# Fitting a nanobody to a mixed surface on an NTF2 fold protein

The chemical problem here is that greasy and charged side chains share one patch of strands and loops. A binder has to cover the former without burying the latter unpaired. The target is an NTF2 fold domain-containing protein from a Verrucomicrobiota bacterium, possibly just one domain of it, and the binder is a nanobody. Every structure and binding effect below is computed, and none is measured.

Target sequence: MRAAFLTVLLAVFSANAQVKDPWTQPHALVPDKETAIKIAEAVLFPIYGEGRISGERPYKVTLTDGFWRVTGSLPPTLPGEVMFGGTFYITISQWDARVIEIGHEE

Starting nanobody: QVQLQESGGGLVQPGGSLRLSCAASGSTSRGFILGWYRQAPGKQRELVAAIPSVGVAPYADSVKGRFTISRDNAKNTVYLQMNSLKPEDTAVYYCTAYSFRTEERYWGQGTQVTVSS

Structure prediction before any mutation:
Amino acid sequence: MRAAFLTVLLAVFSANAQVKDPWTQPHALVPDKETAIKIAEAVLFPIYGEGRISGERPYKVTLTDGFWRVTGSLPPTLPGEVMFGGTFYITISQWDARVIEIGHEE
Amino acid sequence: QVQLQESGGGLVQPGGSLRLSCAASGSTSRGFILGWYRQAPGKQRELVAAIPSVGVAPYADSVKGRFTISRDNAKNTVYLQMNSLKPEDTAVYYCTAYSFRTEERYWGQGTQVTVSS
């Protein structure tokens, strides 16, 4: 009778083992856009200044072939106004969080 | 405008090997991801492997440990070494280039890979 309870406990552990722990899935260190944005800001703020980068919100965030692309937006213009300059860009590997490309357009 | 030309497809027995090559004309320097997609009959085109200009190449789970992507930036060429081929690998293999700057994707015409005894 007590050996049957051990078998049931092992079956329960086996059923729970089908729900993969994120750290046992060797896929991605940067699993979502929010993480990609945090990495982007952490890297970009020291290089270009927090005010400049945060002033280019809202960010555009896309995932393509396992690479996050984060780019800034130009500020809105008044009627008749022409804006000079570009925005930041950064590409981050979803898998290993490596910065592949970074810069700011002028 | 990027043009892509694949080579190296063919018929191979299970357990065999093939090496695909893809030559790119035009600019595919920094800001491009090169890679391979495949499409089996009746299925959607799926990513096989991608390679940035630097860093680690992502692979589809079904090909990890068997396929290796590599890139020669001086020649604008991407390679796919396919080992331990299985019948499930039978597909048309497409070379692809994706530009982060323009958000445009370019395709080759495809090369048939058939794994059959």

Numbering runs sequentially along each chain, not by an antibody scheme. In the starting model, the nanobody's Ile33, Pro52, Pro58 and Phe100 gather around the target's Phe67, while its Tyr37, Glu103 and Arg105 make polar contacts. Each step mutates the running best, initially this design.

## Step 1: tyrosine in place of Glu103

With tyrosine in place of Glu103 in CDR3, predicted binding falls. The glutamate forms a salt bridge with the target's Lys60, which a neutral ring cannot reproduce. That loss is a likely cause, although the variant cannot be placed reliably.

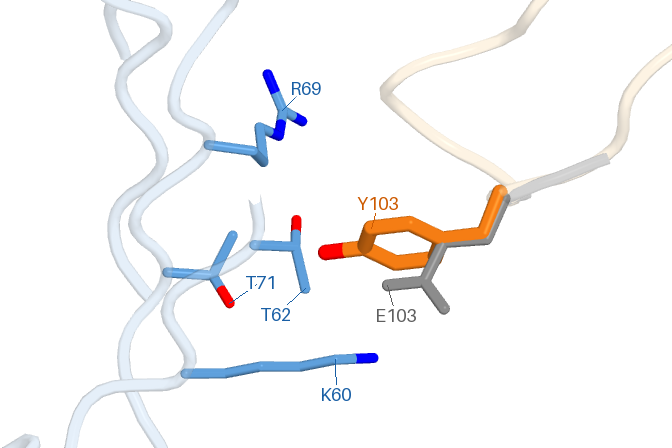
Tyrosine in place of Glu103, overlaid on the earlier pose near target Lys60 and Arg69, with the old side chain gray, the new one orange and target residues blue. Here and below, any dashes link polar atoms that lie close in one sampled model; the text goes by what most predictions agree on, which may be fewer bonds.

## Step 2: glutamine in place of Gly31, threonine in place of Tyr98, glutamine in place of Phe100

This variant is one to drop, as it is predicted to bind far worse. Gly31 in CDR1 only grazes the target's Glu101, but in CDR3 Tyr98 rests on target Thr64, and Phe100 on target Phe67, Arg69 and Thr91. Removing both rings probably costs much of that packing, and no dependable pose remains.

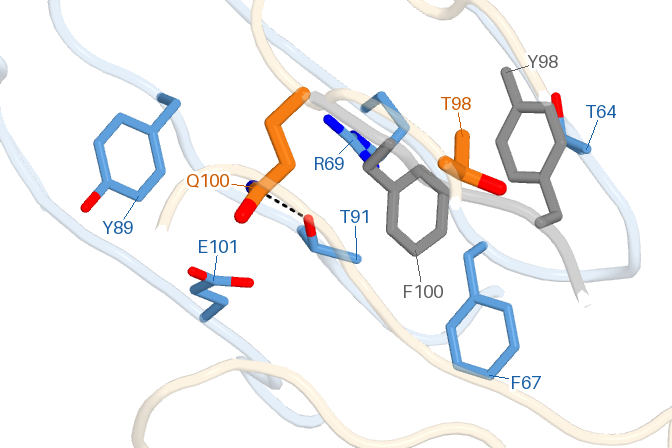
Glutamine in place of Phe100 and threonine in place of Tyr98, with target Thr64, Phe67, Arg69 and Thr91.

## Step 3: tyrosine in place of Phe100

It would seem that tyrosine in place of Phe100 leaves predicted affinity lower. The pose becomes uncertain, though the only addition is a hydroxyl. Perhaps the space between the target's Phe67, Arg69 and Thr91 offers it neither room nor a partner.

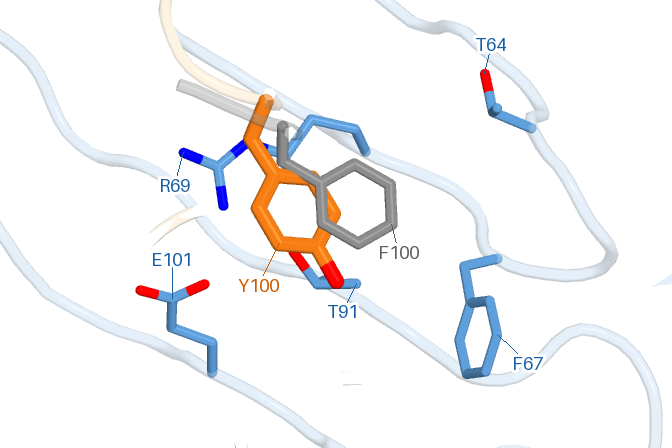
Tyrosine in place of Phe100, with target Phe67, Arg69 and Thr91.

## Step 4: arginine in place of Gly31, asparagine in place of Tyr98, glycine in place of Arg101

With these three mutations, modelled binding falls sharply. The nanobody's Gly31 and Arg101 make only glancing contacts, the latter with target Arg69 and Glu105. Losing the Tyr98 ring from target Thr64 is thus a suspect, but with no trustworthy pose the effects cannot be separated.

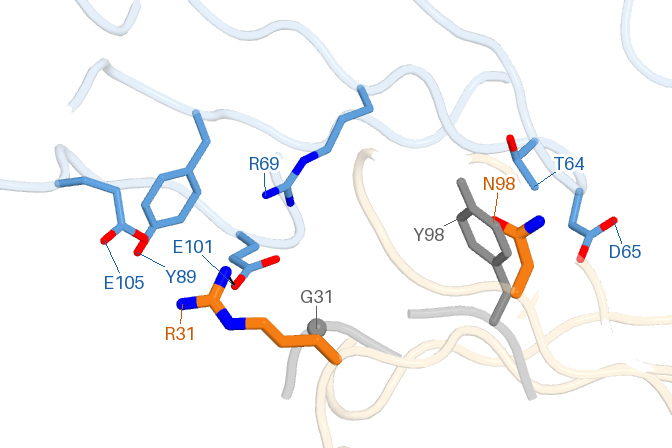
Arginine in place of Gly31 and asparagine in place of Tyr98, with target Thr64, Glu101 and Glu105.

## Step 5: glutamate in place of Gly55

This CDR2 variant is predicted to bind worse, and we drop it. Gly55 just brushes the target's Arg98, a possible partner for an acid, yet no convincing pose emerges. The target's nearby Asp96 may repel glutamate, or the loop may need glycine's flexibility.

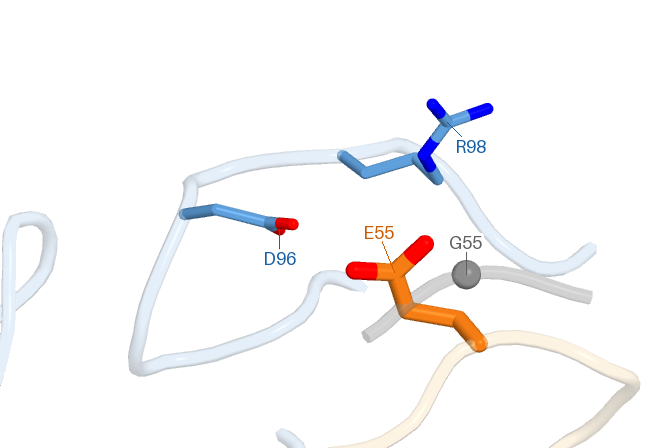
Glutamate in place of Gly55, overlaid on the earlier pose beside target Asp96 and Arg98.

## Step 6: phenylalanine in place of Pro52 and Val56, tyrosine in place of Phe100

These mutations appear to leave computed affinity much lower. In CDR2, Pro52 sits against target Phe67 and Ile100, and Val56 against target Asp96. The variant's position is unresolved, but it fares worse than tyrosine at 100 alone, suggesting that the two added rings crowd the interface.

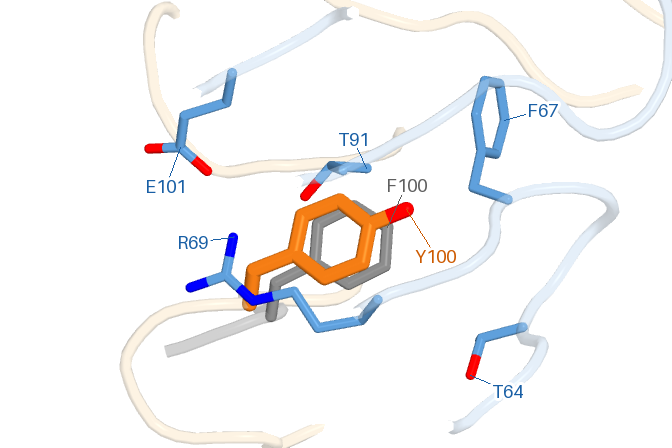
Tyrosine in place of Phe100, overlaid on the earlier pose with target Phe67, Arg69 and Thr91.

## Step 7: asparagine in place of Pro58

With asparagine in place of Pro58 in CDR2, predicted binding rises, and this becomes the running best. Proline simply leans on the target's Phe67. Asparagine keeps that contact and adds a hydrogen bond to the backbone of target Asp65, plausibly the source of the gain, since proline has no donor. The nanobody's Ile33 also reaches target Thr64 and Asp65, while its Phe100 slips off Phe67.

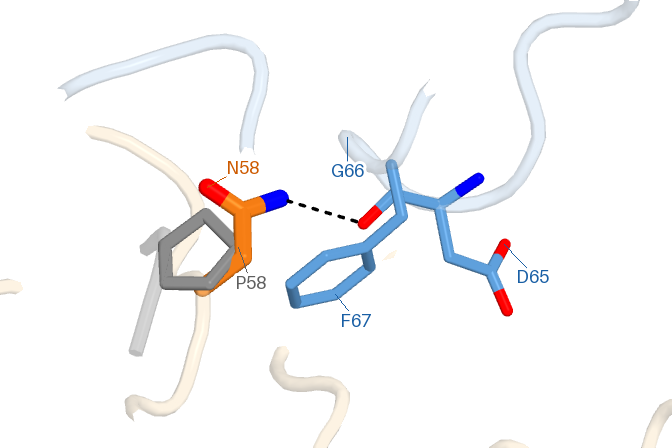
Asparagine in place of Pro58, with target Asp65, Gly66 and Phe67.

## Step 8: threonine in place of Tyr98

The threonine variant is a drop, with weaker binding predicted. Where the ring lies against the target's Thr64, the short side chain hardly reaches Thr64 or Asp65. The nanobody's Ile33 loses its new contacts, and its Phe100 stops packing on target Arg69. Backbone hydrogen bonds from CDR3 to Arg69 appear, but evidently do not compensate.

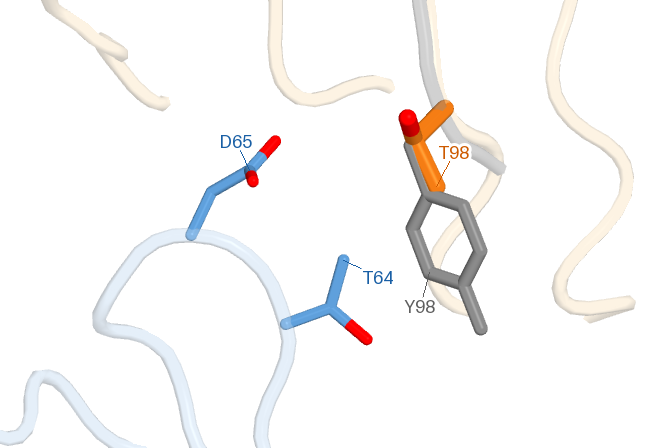
Threonine in place of Tyr98, with the old binder overlaid on the new pose beside target Thr64 and Asp65.

## Step 9: proline in place of Ala57, histidine in place of Tyr98, aspartate in place of Glu103

It would seem that this trio lowers predicted affinity. Proline gives up alanine's faint contact with the target's Phe67, while histidine still meets target Thr64. Aspartate keeps the charge but rests against target Arg69 instead of pairing with Lys60. It may be too short for that bridge, though it is not tested alone.

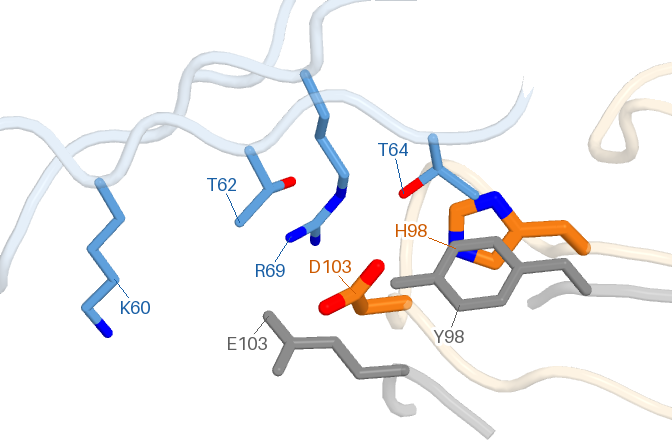
Aspartate in place of Glu103 and histidine in place of Tyr98, with target Lys60, Thr64 and Arg69.

## Step 10: alanine in place of Pro52, aspartate in place of Phe100, leucine in place of Glu103

With this combination, computed binding drops steeply and the pose is left in doubt. Alanine trims the side chain facing target Phe67 and Ile100, aspartate removes the ring from target Arg69 and Thr91, and leucine cannot pair with target Lys60. The two CDR3 losses are the likelier causes, given the single mutations at those positions.

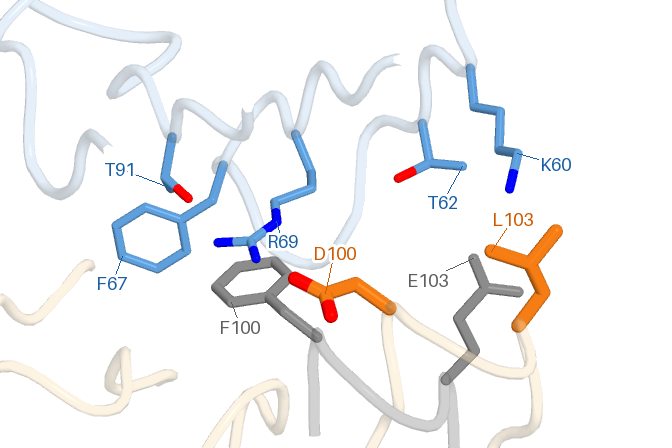
Aspartate in place of Phe100 and leucine in place of Glu103, with target Lys60, Arg69 and Thr91.

## Step 11: serine in place of Pro52

The serine variant is a keeper, predicted to bind better, and becomes the running best. Serine touches the same target residues as proline, Phe67 and Ile100, so the explanation may be a freer CDR2 backbone. The nanobody's Val56, Asn58 and Phe100 pick up target Phe67, Gly66 and Thr64 respectively, while its Ile33 lets go of Thr64 and Asp65.

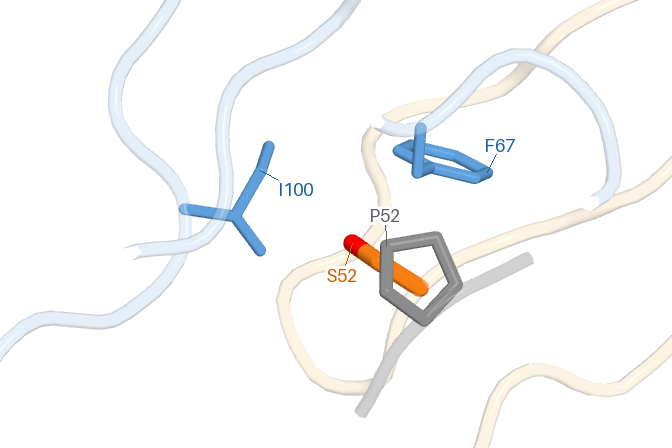
Serine in place of Pro52, with target Phe67 and Ile100.

## Step 12: proline in place of Tyr98

Proline here appears to leave modelled affinity far lower. It removes the ring that covers the target's Thr64 and may also distort the backbone at the base of CDR3. No credible pose is found to distinguish the two.

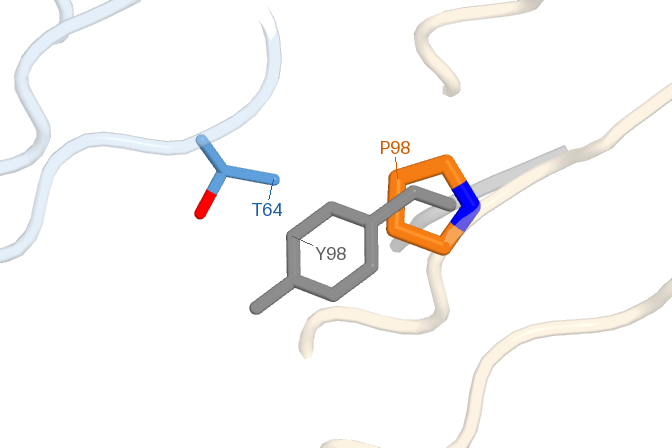
Proline in place of Tyr98, overlaid on the earlier pose beside target Thr64.

## Step 13: glycine in place of Arg30, tryptophan in place of Phe32, leucine in place of Ile33

With these CDR1 mutations, predicted binding rises, and all three enter the running best. Positions 30 and 32 have no lasting target contact before or after. Leucine keeps isoleucine's packing on target Phe67 and extends it to Asp65, while the nanobody's Asn58 and Phe100 lose target Gly66 and Thr64. The contacts do not clearly explain the gain, and no one mutation can claim it.

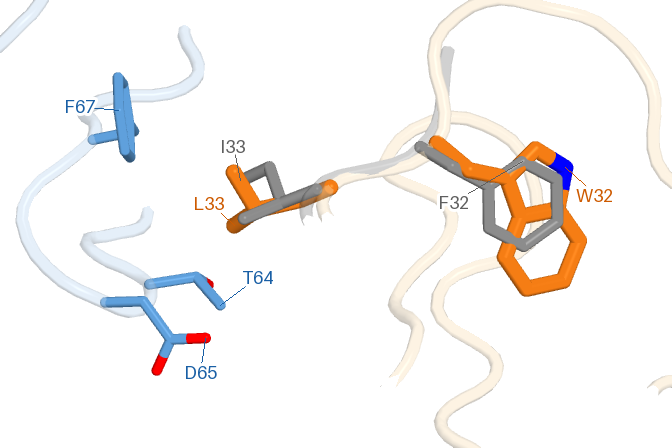
Leucine in place of Ile33 and tryptophan in place of Phe32, with target Thr64, Asp65 and Phe67.

## Step 14: glutamine in place of Tyr98

We drop the glutamine variant, which is expected to bind far worse. It has no settled pose. A flexible amide is presumably a poor substitute for a broad, rigid ring against the methyl group of the target's Thr64.

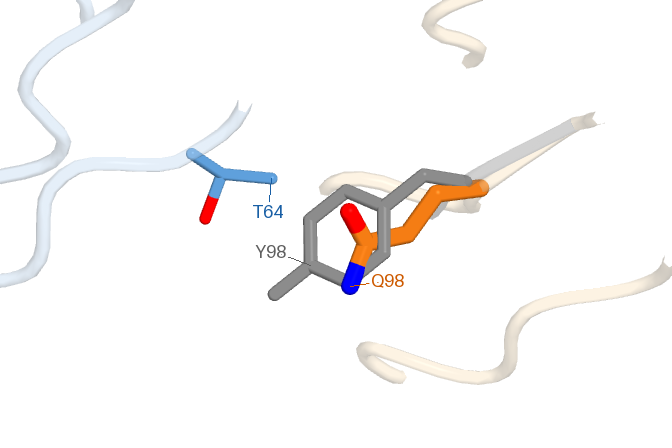
Glutamine in place of Tyr98, overlaid on the earlier pose beside target Thr64.

## Step 15: valine in place of Tyr98

It would seem that valine leaves predicted affinity lower. It still packs against the target's Thr64, so the contacts alone do not account for the loss. Tyrosine may cover more surface or support CDR3 better.

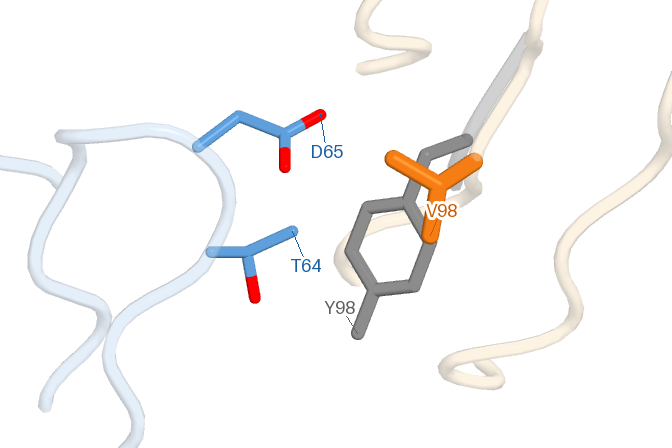
Valine in place of Tyr98, with target Thr64 and Asp65.

## Step 16: asparagine in place of Arg105

With asparagine in place of the nanobody's Arg105, computed binding falls a long way. This CDR3 arginine forms a salt bridge with the target's Asp65, and asparagine has neither its charge nor its reach. The pose becomes unreliable, consistent with that bridge anchoring the complex.

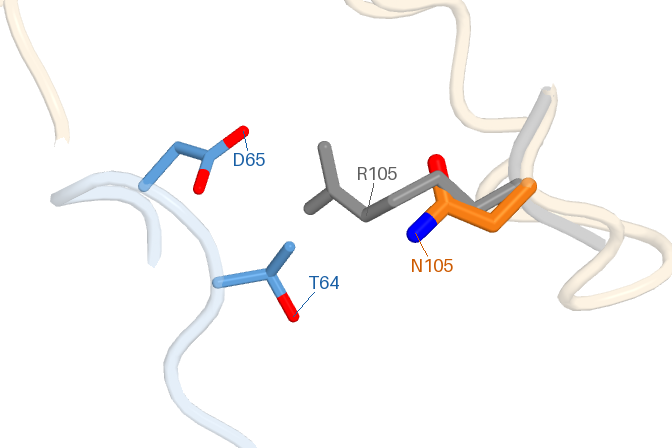
Asparagine in place of Arg105, overlaid on the earlier pose near target Thr64 and Asp65.

## Step 17: glycine in place of Asn58

The glycine variant is predicted to bind far worse and is dropped. Both the hydrogen bond to the target's Asp65 backbone and the packing on its Phe67 disappear, leaving a fleeting touch on target Trp95. The nanobody shifts, its Phe100 trading target Phe67 for Thr64, so asparagine probably helps fix the orientation.

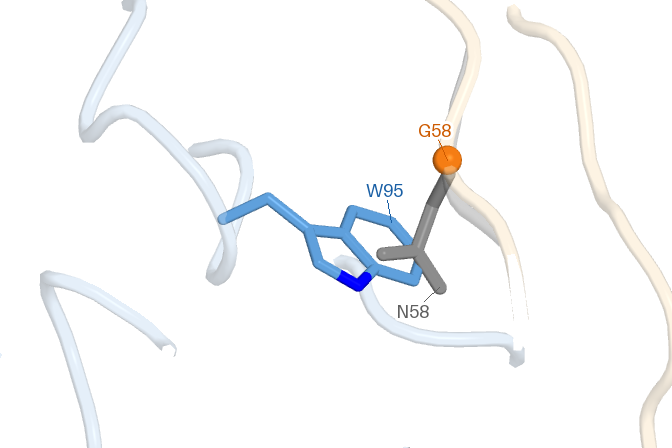
Glycine in place of Asn58, with the old binder overlaid on the new pose beside target Trp95.

## Step 18: arginine in place of Gly30, isoleucine in place of Leu33, alanine in place of Ser52

These mutations appear to leave predicted affinity about where it was, and the running best stands. Arginine just grazes the target's Glu101, and isoleucine matches leucine's contacts with target Asp65 and Phe67. Alanine touches target Phe67 and Ile100, where serine by now touches only Phe67. The nanobody's Val54 gains Ile100 and its Phe100 loses Phe67. The three positions seem tolerant, unless opposing effects cancel.

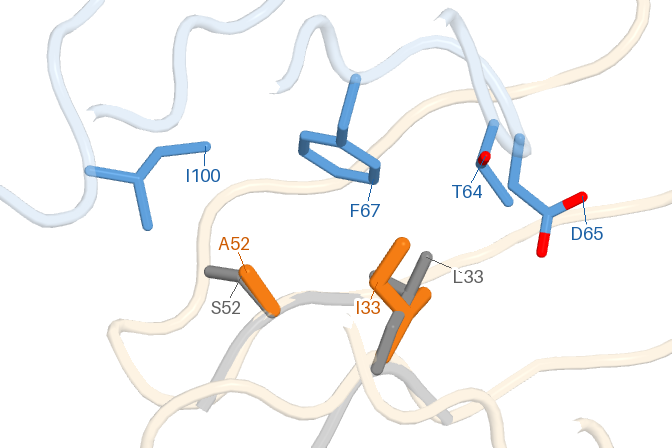
Isoleucine in place of Leu33 and alanine in place of Ser52, with target Asp65, Phe67 and Ile100.

## What this target wants

The best design overall comes from step 13 and carries Gly30, Trp32, Leu33, Ser52 and Asn58. It is predicted to bind far better than the start, with a confidently modelled interface.

Final nanobody: QVQLQESGGGLVQPGGSLRLSCAASGSTSGGWLLGWYRQAPGKQRELVAAISSVGVANYADSVKGRFTISRDNAKNTVYLQMNSLKPEDTAVYYCTAYSFRTEERYWGQGTQVTVSS

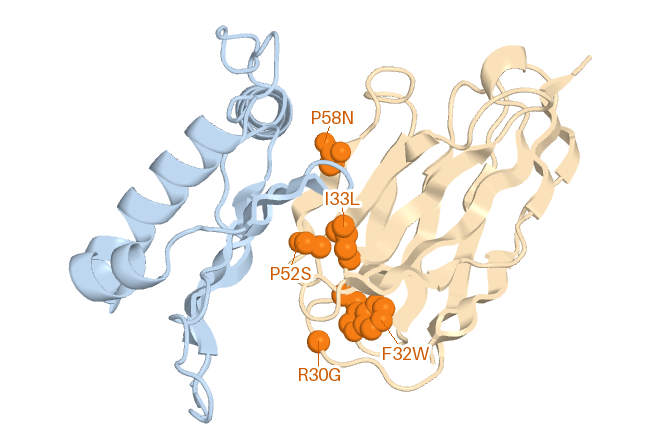
The final complex, with the target pale blue, the nanobody pale orange and side chains that differ from the start as orange spheres.

The predictions favor surrounding the target's Asp65 and Phe67. Asp65 takes a salt bridge from the nanobody's Arg105, a hydrogen bond from framework Tyr37 and a backbone hydrogen bond from Asn58, with Leu33, Leu47 and Ala50 packed around it. Phe67 is best met by leucine or isoleucine at 33, a small residue such as serine at 52, asparagine at 58 and phenylalanine at 100. Beside them, the nanobody's Val56 covers target Arg98 and Ile100.

In CDR3, the models prefer tyrosine at 98 against target Thr64, phenylalanine at 100 reaching target Arg69 and Thr91, and glutamate at 103 paired with target Lys60. They argue against breaking either salt bridge, shrinking Tyr98, adding a hydroxyl to Phe100, putting glutamate at 55 or removing the side chain at 58, and probably against bulky rings at 52 and 56 together.